Engineer: The target is UPF0235 protein HA274_00240, from the TACK group.
Target sequence: MNLVETKDGTIMEVFVKPNQQQFKVALEGEEIVVFSTEEPAKNKANKEIIKELSRLFKTQVELASGATSREKKLAVKGLNKAETERIIRESGR
Starting antibody Fv, heavy chain (H:) then light chain (L:): VH: EVHLVESGGGLVQPGRSLRLSCAASGFTFDKYSMHWVRQAPGKGLEWVSDIGLRGIPTGYADSVKGRFTVSRDNAKNSLYLQMNSLRGEDTAIYYCAKEEIDIDVPGGRYMDVWGQGTTVTVSS VL: DIQMTQSPILLSASVGDRVTITCRASQSISSGLNWYQQRTNGSPRLLIYAASTLQSGVPSRFSGSGSGTDFTLTINSLQPDDEADYYCQQVYNLNSWTFGAGTRLEIK

Predicted structure:
Amino acid sequence: MNLVETKDGTIMEVFVKPNQQQFKVALEGEEIVVFSTEEPAKNKANKEIIKELSRLFKTQVELASGATSREKKLAVKGLNKAETERIIRESGR
Amino acid sequence: EVHLVESGGGLVQPGRSLRLSCAASGFTFDKYSMHWVRQAPGKGLEWVSDIGLRGIPTGYADSVKGRFTVSRDNAKNSLYLQMNSLRGEDTAIYYCAKEEIDIDVPGGRYMDVWGQGTTVTVSS
Amino acid sequence: DIQMTQSPILLSASVGDRVTITCRASQSISSGLNWYQQRTNGSPRLLIYAASTLQSGVPSRFSGSGSGTDFTLTINSLQPDDEADYYCQQVYNLNSWTFGAGTRLEIK
């Protein structure tokens, strides 16, 4: 699972699948996969991802890199690596 | 219409337990964090606890930590507060509240819908 | 822990007045401040979030300002229905969600 702890929280690297029936987060092997319901238009999917992950983690989530890429880095503020991993694993069920 | 209804309040002796419920309708319950907030008679609002979408993470005010447990059953659209070792200072109206976010503004997190409250009285 | 200090505790004013209620945080909370109204025997109602963003359905005579440590709720042209308790809430530290102690607004 690609998580890097920082002084302000945790950076998570995700792969985005657009045009899905429901928003969800899952592990496919060691890869964090985000299922977005939005079209591949980068701004729509990016806004959905940020909003839904901010709800999931109960903290601020920002796009750190990958605005035009399916591979994105997201900053999860105020959570350490272990806390972030736990929420991702529970969400994937 | 978004609607929250608390229940389970009552009169209880100190040291006893009580379980509060909050029934949610009009929104997709499992997409929202939920809160408990209480108000002692004649006093202000005090945040008590919150809970994330899947039952984690959870948070508690120091005054209730170790005694109260928040939980949710997403299949039943229900939020719960298990209150153990009740004290006189726990006497209050208990509200549940729905959390909402606005990602377009910094600090855009708030409790947009509140229930009517349920009254807990802890007295000998 | 972040302490939220509201003033005044009690405010008495007349219909048509412009009133202000202040809230001070013990440390910077950026724009993470909300305002709620609670009428007698009522549930809290969100007025303003993120210091200055008016909630949908709230009359435009309500406004909020401030950032950092000092915040103000303003009610222009006070109406009889504005008689209530008002609470600020910090949402910068999401481990505590601290409310101010409240301001009671009475209409003469």
Every verdict on binding here is computed from a modelled interface, and so are the structures; nothing is measured.

Engineer: The first step is H:G52E, in CDR-H2, counting sequentially along the chain. What happens to binding in this variant?

Analyst: It likely goes down, by a wide margin. In the baseline, H:Gly52 only grazes target Lys58. A glutamate could in principle attract that lysine, but the model settles on no reliable placement for the variant, so there are no new contacts to read. One inference is that a bulky charged side chain doesn't fit where glycine has none. The baseline stays as it is.

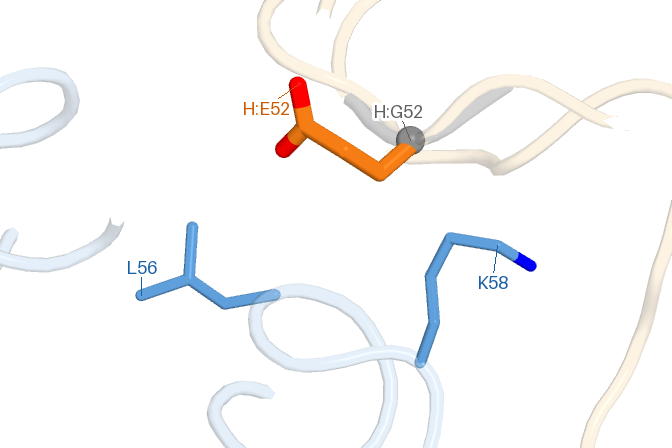
H:G52E laid onto the earlier pose, with the old side chain gray, the new one orange and target Leu56 and Lys58 blue. Only one of the repeated predictions is pictured each time, with dashes for its possible hydrogen bonds; a bond that most other predictions lack is treated as absent in the text.

Engineer: Next is H:E100T in CDR-H3. Tell me whether it affects how the binder binds the target.

Analyst: It seems to: predicted binding weakens greatly. H:Glu100 forms a salt bridge with target Arg55. Threonine has no charge to offer that arginine, which is the likely reason for the loss. The variant's own arrangement is too uncertain to interpret, and the change is dropped.

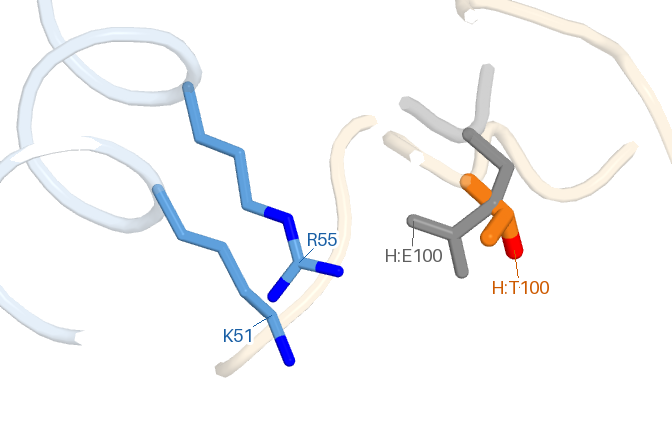
H:E100T beside target Lys51 and Arg55.

Engineer: H:P57N is back in CDR-H2. Does it strengthen the binding of the binder to the target?

Analyst: No, binding is predicted to get much weaker. H:Pro57 rests against target Lys58 and Ile87. In the variant the binder sits differently, and H:Asn57 lies against target Arg55 instead. Asparagine is polar, so it probably suits a nonpolar neighbor like Ile87 less well than proline does. The baseline is unchanged.

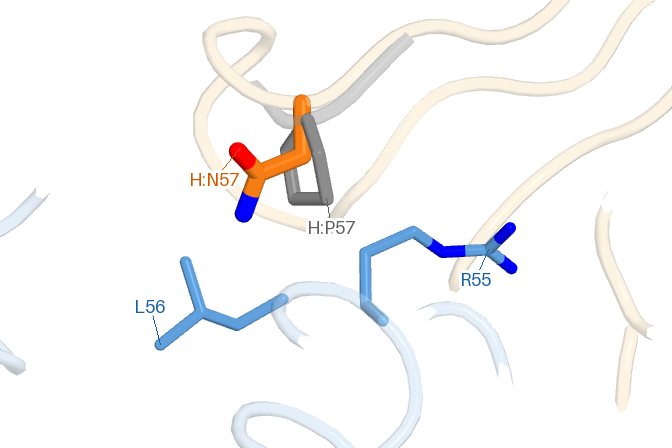
H:P57N, with the old binder laid onto the new pose, near target Arg55 and Leu56.

Engineer: This step makes two changes together: H:I51R in CDR-H2 and H:I101W in CDR-H3. Do they reduce binding to the target?

Analyst: Yes, the pair is expected to reduce it sharply. H:Ile51 has only slight contact with target Lys58, while H:Ile101 packs against target Lys51 and Arg55. The model gives no dependable position for either new side chain. Arginine does bring positive charge toward a lysine, which may hurt, but the two changes can't be separated here. Neither is kept.

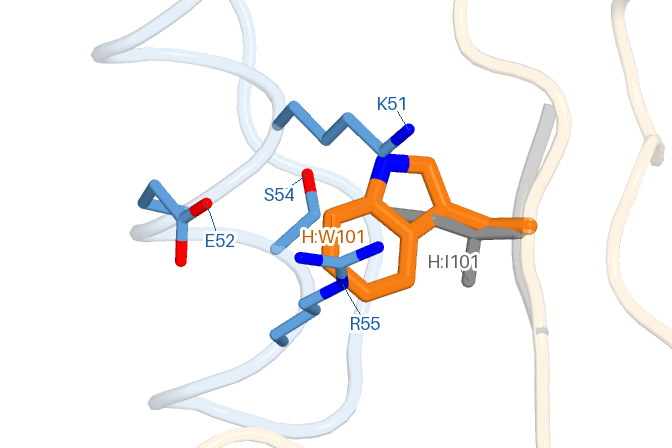
H:I101W laid onto the earlier pose, near target Lys51, Glu52, Ser54 and Arg55.

Engineer: The next step takes H:51 alone and makes a much milder change, H:I51V. What happens to binding?

Analyst: It likely goes down, again by a lot. That is striking, because valine is only slightly smaller than isoleucine and H:Ile51 hardly meets the target, just brushing Lys58. The variant's placement is not trustworthy, and the contacts don't explain the drop. The baseline still has isoleucine.

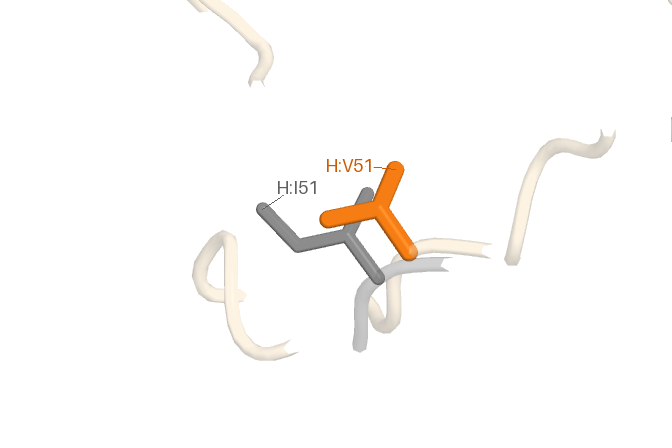
H:I51V, with no target residue close enough to be drawn.

Engineer: Now CDR-H1, with H:S33A. Tell me whether it affects how the binder binds the target.

Analyst: It seems to: predicted binding improves. H:Ser33 packs on target Lys58, and H:Ala33 does the same without the polar hydroxyl. Alanine may simply suit close packing against the lysine's carbon chain better. Elsewhere, the side chain of H:Arg54 gains a hydrogen bond to the backbone of target Arg93. H:S33A joins the baseline.

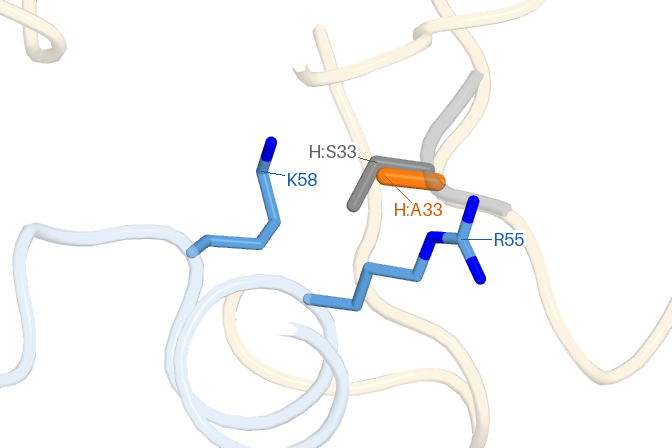
H:S33A beside target Arg55 and Lys58.

Engineer: With H:Ala33 carried forward, two CDR-H2 changes come together: H:G52A and H:R54K. Do they strengthen the binding of the binder to the target?

Analyst: No, binding is predicted to get much weaker. H:Ala52 gains packing on target Lys58. H:Lys54 still lies against target Ser91, as arginine does, but loses the hydrogen bond to the backbone of Arg93. H:Pro57 also loses its packing on Lys58, and H:Ile103 its packing on target Ile50. Those losses plausibly outweigh the gain, though the step can't say which change is to blame. Both are dropped.

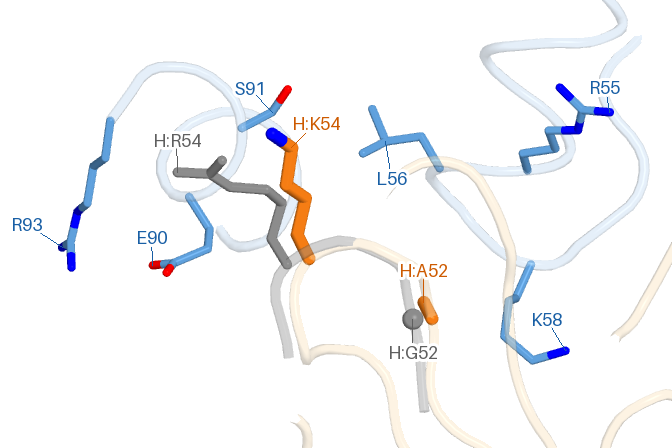
H:G52A and H:R54K near target Arg55, Leu56, Lys58, Glu90, Ser91 and Arg93.

Engineer: The light chain gets a turn with L:L94R, in CDR-L3. Does it reduce binding to the target?

Analyst: No, binding is predicted to hold at about the same level. L:Leu94 lightly touches target Lys58 and Thr59; L:Arg94 touches those and also Lys77 and Gly78, just as lightly. Positive charge near two lysines probably offers little benefit. Two heavy-chain hydrogen bonds disappear, from H:Arg54 to the backbone of Arg93 and from H:Arg109 to the backbone of Thr59. With no gain, the baseline keeps leucine.

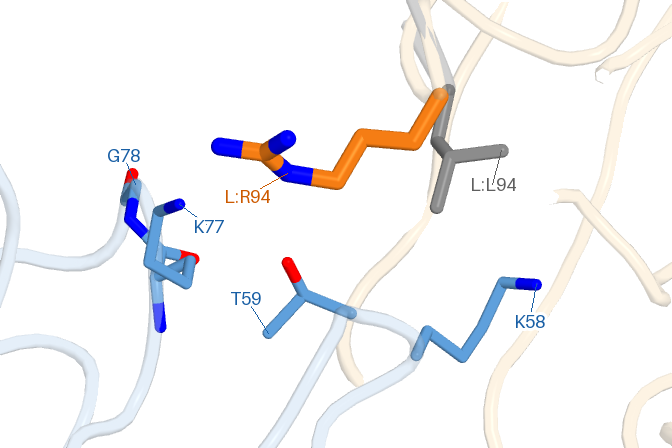
L:L94R near target Lys58, Thr59, Lys77 and Gly78.

Engineer: Back to CDR-H1 for H:Y32H. What happens to binding in this variant?

Analyst: It likely goes down, plainly though not drastically. H:Tyr32 packs on target Arg55, whereas H:His32 scarcely reaches it. Histidine's smaller ring probably covers less of the arginine. H:Ile103 also loses its packing on target Ile50. Tyrosine stays in the baseline.

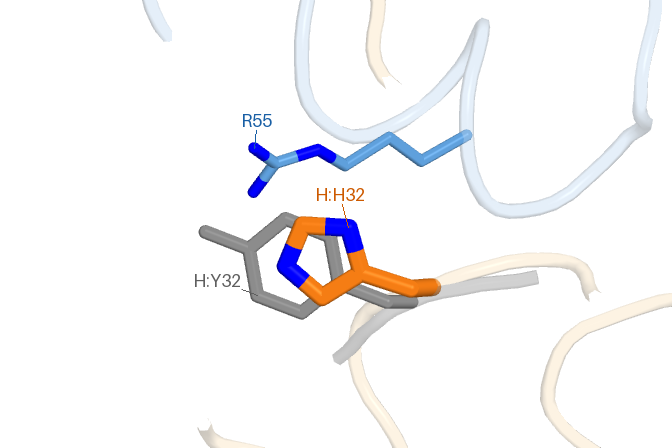
H:Y32H beside target Arg55.

Engineer: Here a CDR-H2 change, H:D50Y, is paired with a CDR-L3 change, L:Y92F. Tell me whether they affect how the binder binds the target.

Analyst: They seem to: predicted binding weakens. H:Asp50 both packs on target Lys58 and forms a salt bridge with it; H:Tyr50 keeps only the packing. L:92 has no steady target contact before or after. The missing negative charge is the likelier cause, but the pair isn't split. New packing by H:Arg54 on Glu90, H:Glu99 on Lys58 and L:Leu94 on Thr59 doesn't make up for it, and H:Arg54 loses its bond to the Arg93 backbone. Neither change is kept.

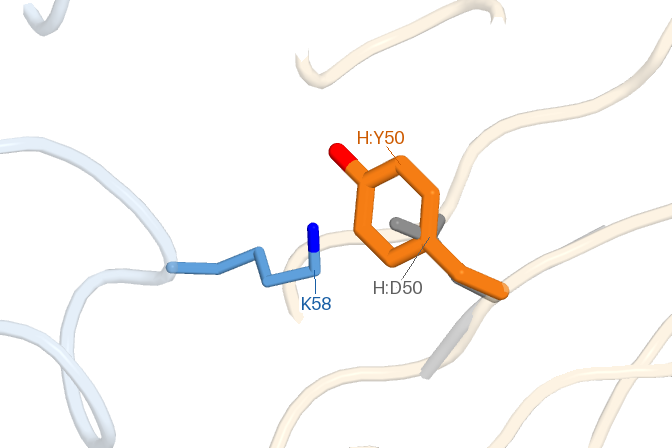
H:D50Y beside target Lys58.

Engineer: H:L53M, in CDR-H2, swaps one nonpolar side chain for another. Does it strengthen the binding of the binder to the target?

Analyst: No, binding is predicted to get much weaker. Yet H:Met53 packs on target Arg55 and Leu56 just as H:Leu53 does, and the model even adds packing by H:Pro57 on Phe57 and by H:Ile101 on Ser54. The contacts don't account for this result. Leucine remains.

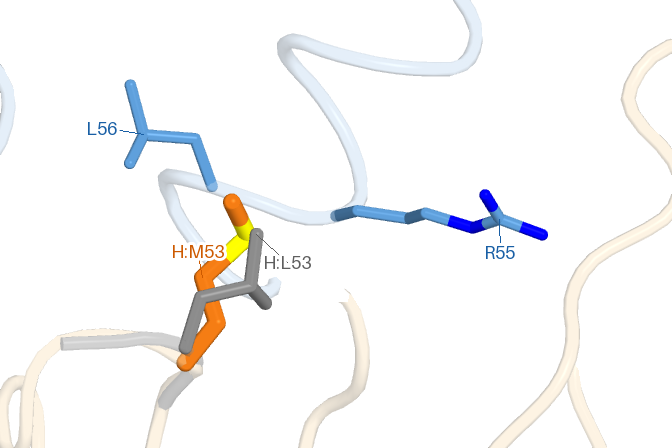
H:L53M beside target Arg55 and Leu56.

Engineer: Two changes again: H:A33P in CDR-H1 and H:R54Y in CDR-H2. Do they reduce binding to the target?

Analyst: No, together they are predicted to increase it. H:Pro33 packs on target Arg55 as well as Lys58, where H:Ala33 meets only Lys58. H:Tyr54 gives up arginine's hydrogen bond to the Arg93 backbone but packs on Leu56, Glu90 and Ser91. H:Ile101 loses its packing on Arg55. The broader packing may explain the gain, though how much each change contributes is unknown. Both enter the baseline.

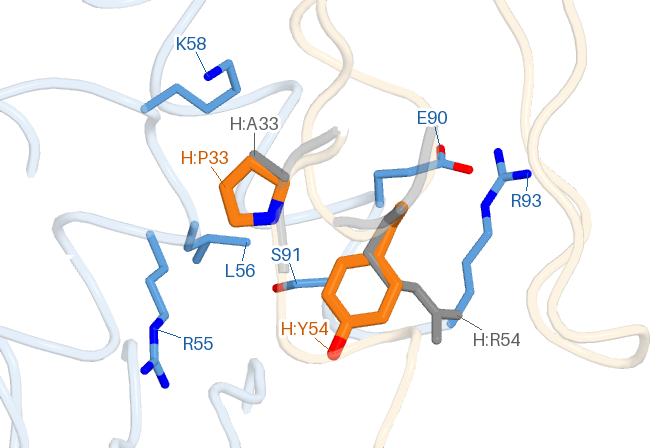
H:A33P and H:R54Y near target Arg55, Leu56, Lys58, Glu90, Ser91 and Arg93.

Engineer: So the baseline now has H:Pro33 and H:Tyr54. On top of that comes H:R109S, in CDR-H3. What happens to binding?

Analyst: It likely goes down, by a wide margin. The side chain of H:Arg109 hydrogen-bonds to the backbone of target Ser54 and Thr59 and packs on Thr59. H:Ser109 makes no steady contact with the target, probably because it is far shorter. Arginine stays.

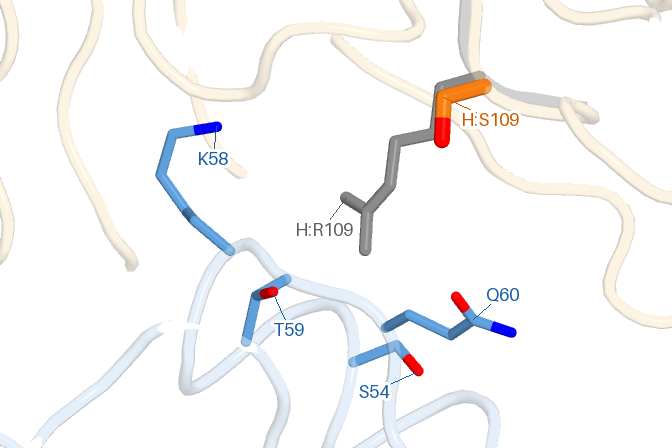
H:R109S near target Ser54, Lys58, Thr59 and Gln60.

Engineer: The next pair is H:K31D in CDR-H1 with H:L53I in CDR-H2. Tell me whether they affect how the binder binds the target.

Analyst: They seem to: predicted binding weakens greatly. H:Lys31 hydrogen-bonds to the backbone of target Phe23, while H:Asp31 merely skims Arg55. H:Ile53 has only faint contact with Arg55 and Leu56, where leucine packs on both. The binder also shifts, and H:Ile56 loses its packing on Glu90 and H:Pro57 its packing on Ile87. The weaker contacts fit the drop, but can't assign it to one change. Both are dropped.

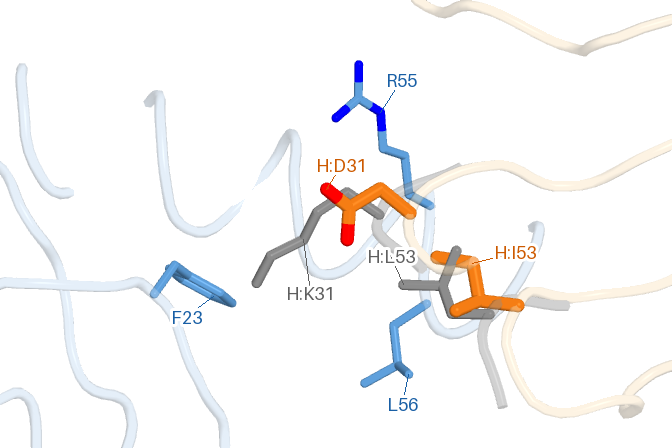
H:K31D and H:L53I near target Phe23, Arg55 and Leu56.

Engineer: H:51 comes up once more, this time as H:I51L. Does it strengthen the binding of the binder to the target?

Analyst: No, binding is predicted to get much weaker. H:Leu51 grazes target Lys58 just as isoleucine does, so target contacts don't explain the result. Perhaps the residue's shape matters within the antibody itself. Isoleucine stays.

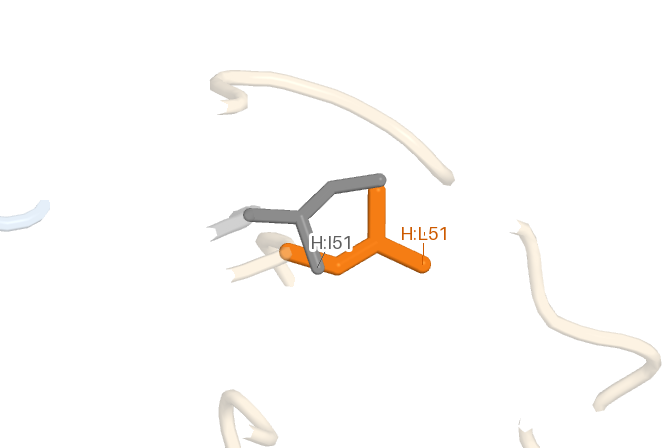
H:I51L, with no target residue close enough to be drawn.

Engineer: The last step joins H:L53I and H:I56Y, both in CDR-H2. Do they reduce binding to the target?

Analyst: Yes, they are expected to reduce it sharply. H:Ile53 keeps its packing on target Leu56 but loses Arg55. H:Tyr56 still packs on Arg86, Ile87 and Glu90, as isoleucine does. H:Tyr32 gains a hydrogen bond to Arg55, while H:Lys31 loses its bond to the Phe23 backbone. These mixed contacts don't clearly explain so large a drop. Neither change is kept.

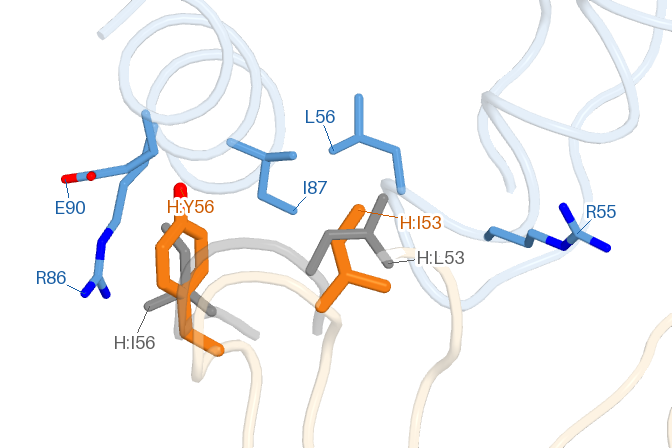
H:L53I and H:I56Y near target Arg55, Leu56, Arg86, Ile87 and Glu90.

Engineer: Which design stands best, then?

Analyst: The baseline from the H:A33P and H:R54Y step. It differs from the start at two positions, with proline for serine at H:33 and tyrosine for arginine at H:54, and its binding is predicted to be far better than the start's.
Final design, heavy chain then light chain: VH: EVHLVESGGGLVQPGRSLRLSCAASGFTFDKYPMHWVRQAPGKGLEWVSDIGLYGIPTGYADSVKGRFTVSRDNAKNSLYLQMNSLRGEDTAIYYCAKEEIDIDVPGGRYMDVWGQGTTVTVSS VL: DIQMTQSPILLSASVGDRVTITCRASQSISSGLNWYQQRTNGSPRLLIYAASTLQSGVPSRFSGSGSGTDFTLTINSLQPDDEADYYCQQVYNLNSWTFGAGTRLEIK

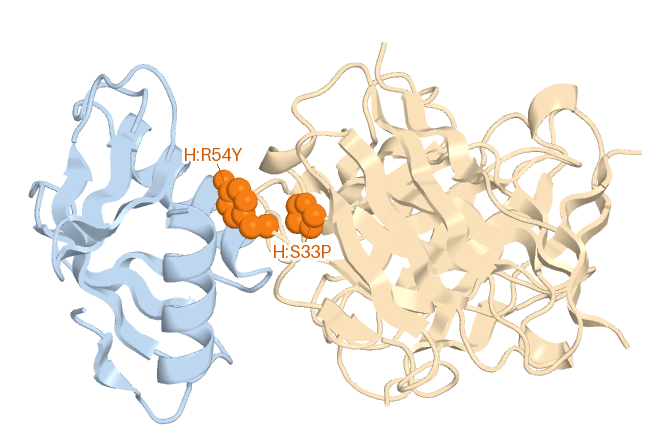
The whole final complex, target pale blue and binder pale orange, with the side chains that differ from the start as orange spheres.

Engineer: What does this target want from a binder?

Analyst: The predictions favor a heavy chain that answers a positively charged surface with acids. H:Asp50 and H:Glu99 pair with target Lys58, H:Glu100 with Arg55 and H:Asp104 with Lys47. Losing the charge at H:100 is costly, and probably at H:50 too, though that change had a partner. H:99 and H:104 are untested.

Between those charges, the model favors snug, mostly nonpolar packing. H:33 does well with a small nonpolar residue: alanine beats serine, and proline improves things further alongside H:Tyr54. An aromatic at H:32 covers Arg55, and proline at H:57 sits against Lys58 and Ile87. H:Leu53 should stay, since methionine alone fails and isoleucine fails in both pairs. H:Ile51 tolerates neither valine nor leucine, despite hardly touching the target. H:Arg109 needs its long side chain to reach the backbone of Ser54 and Thr59.

What to avoid is removing those acids, shortening H:109, or putting glutamate at H:52. More tentatively, lysine at H:54 and alanine at H:52 fail as a pair, as do aspartate at H:31 and tyrosine at H:56 when each is joined with H:L53I. The light chain adds little target contact in these models, and the arginine tried at L:94 brings no predicted gain.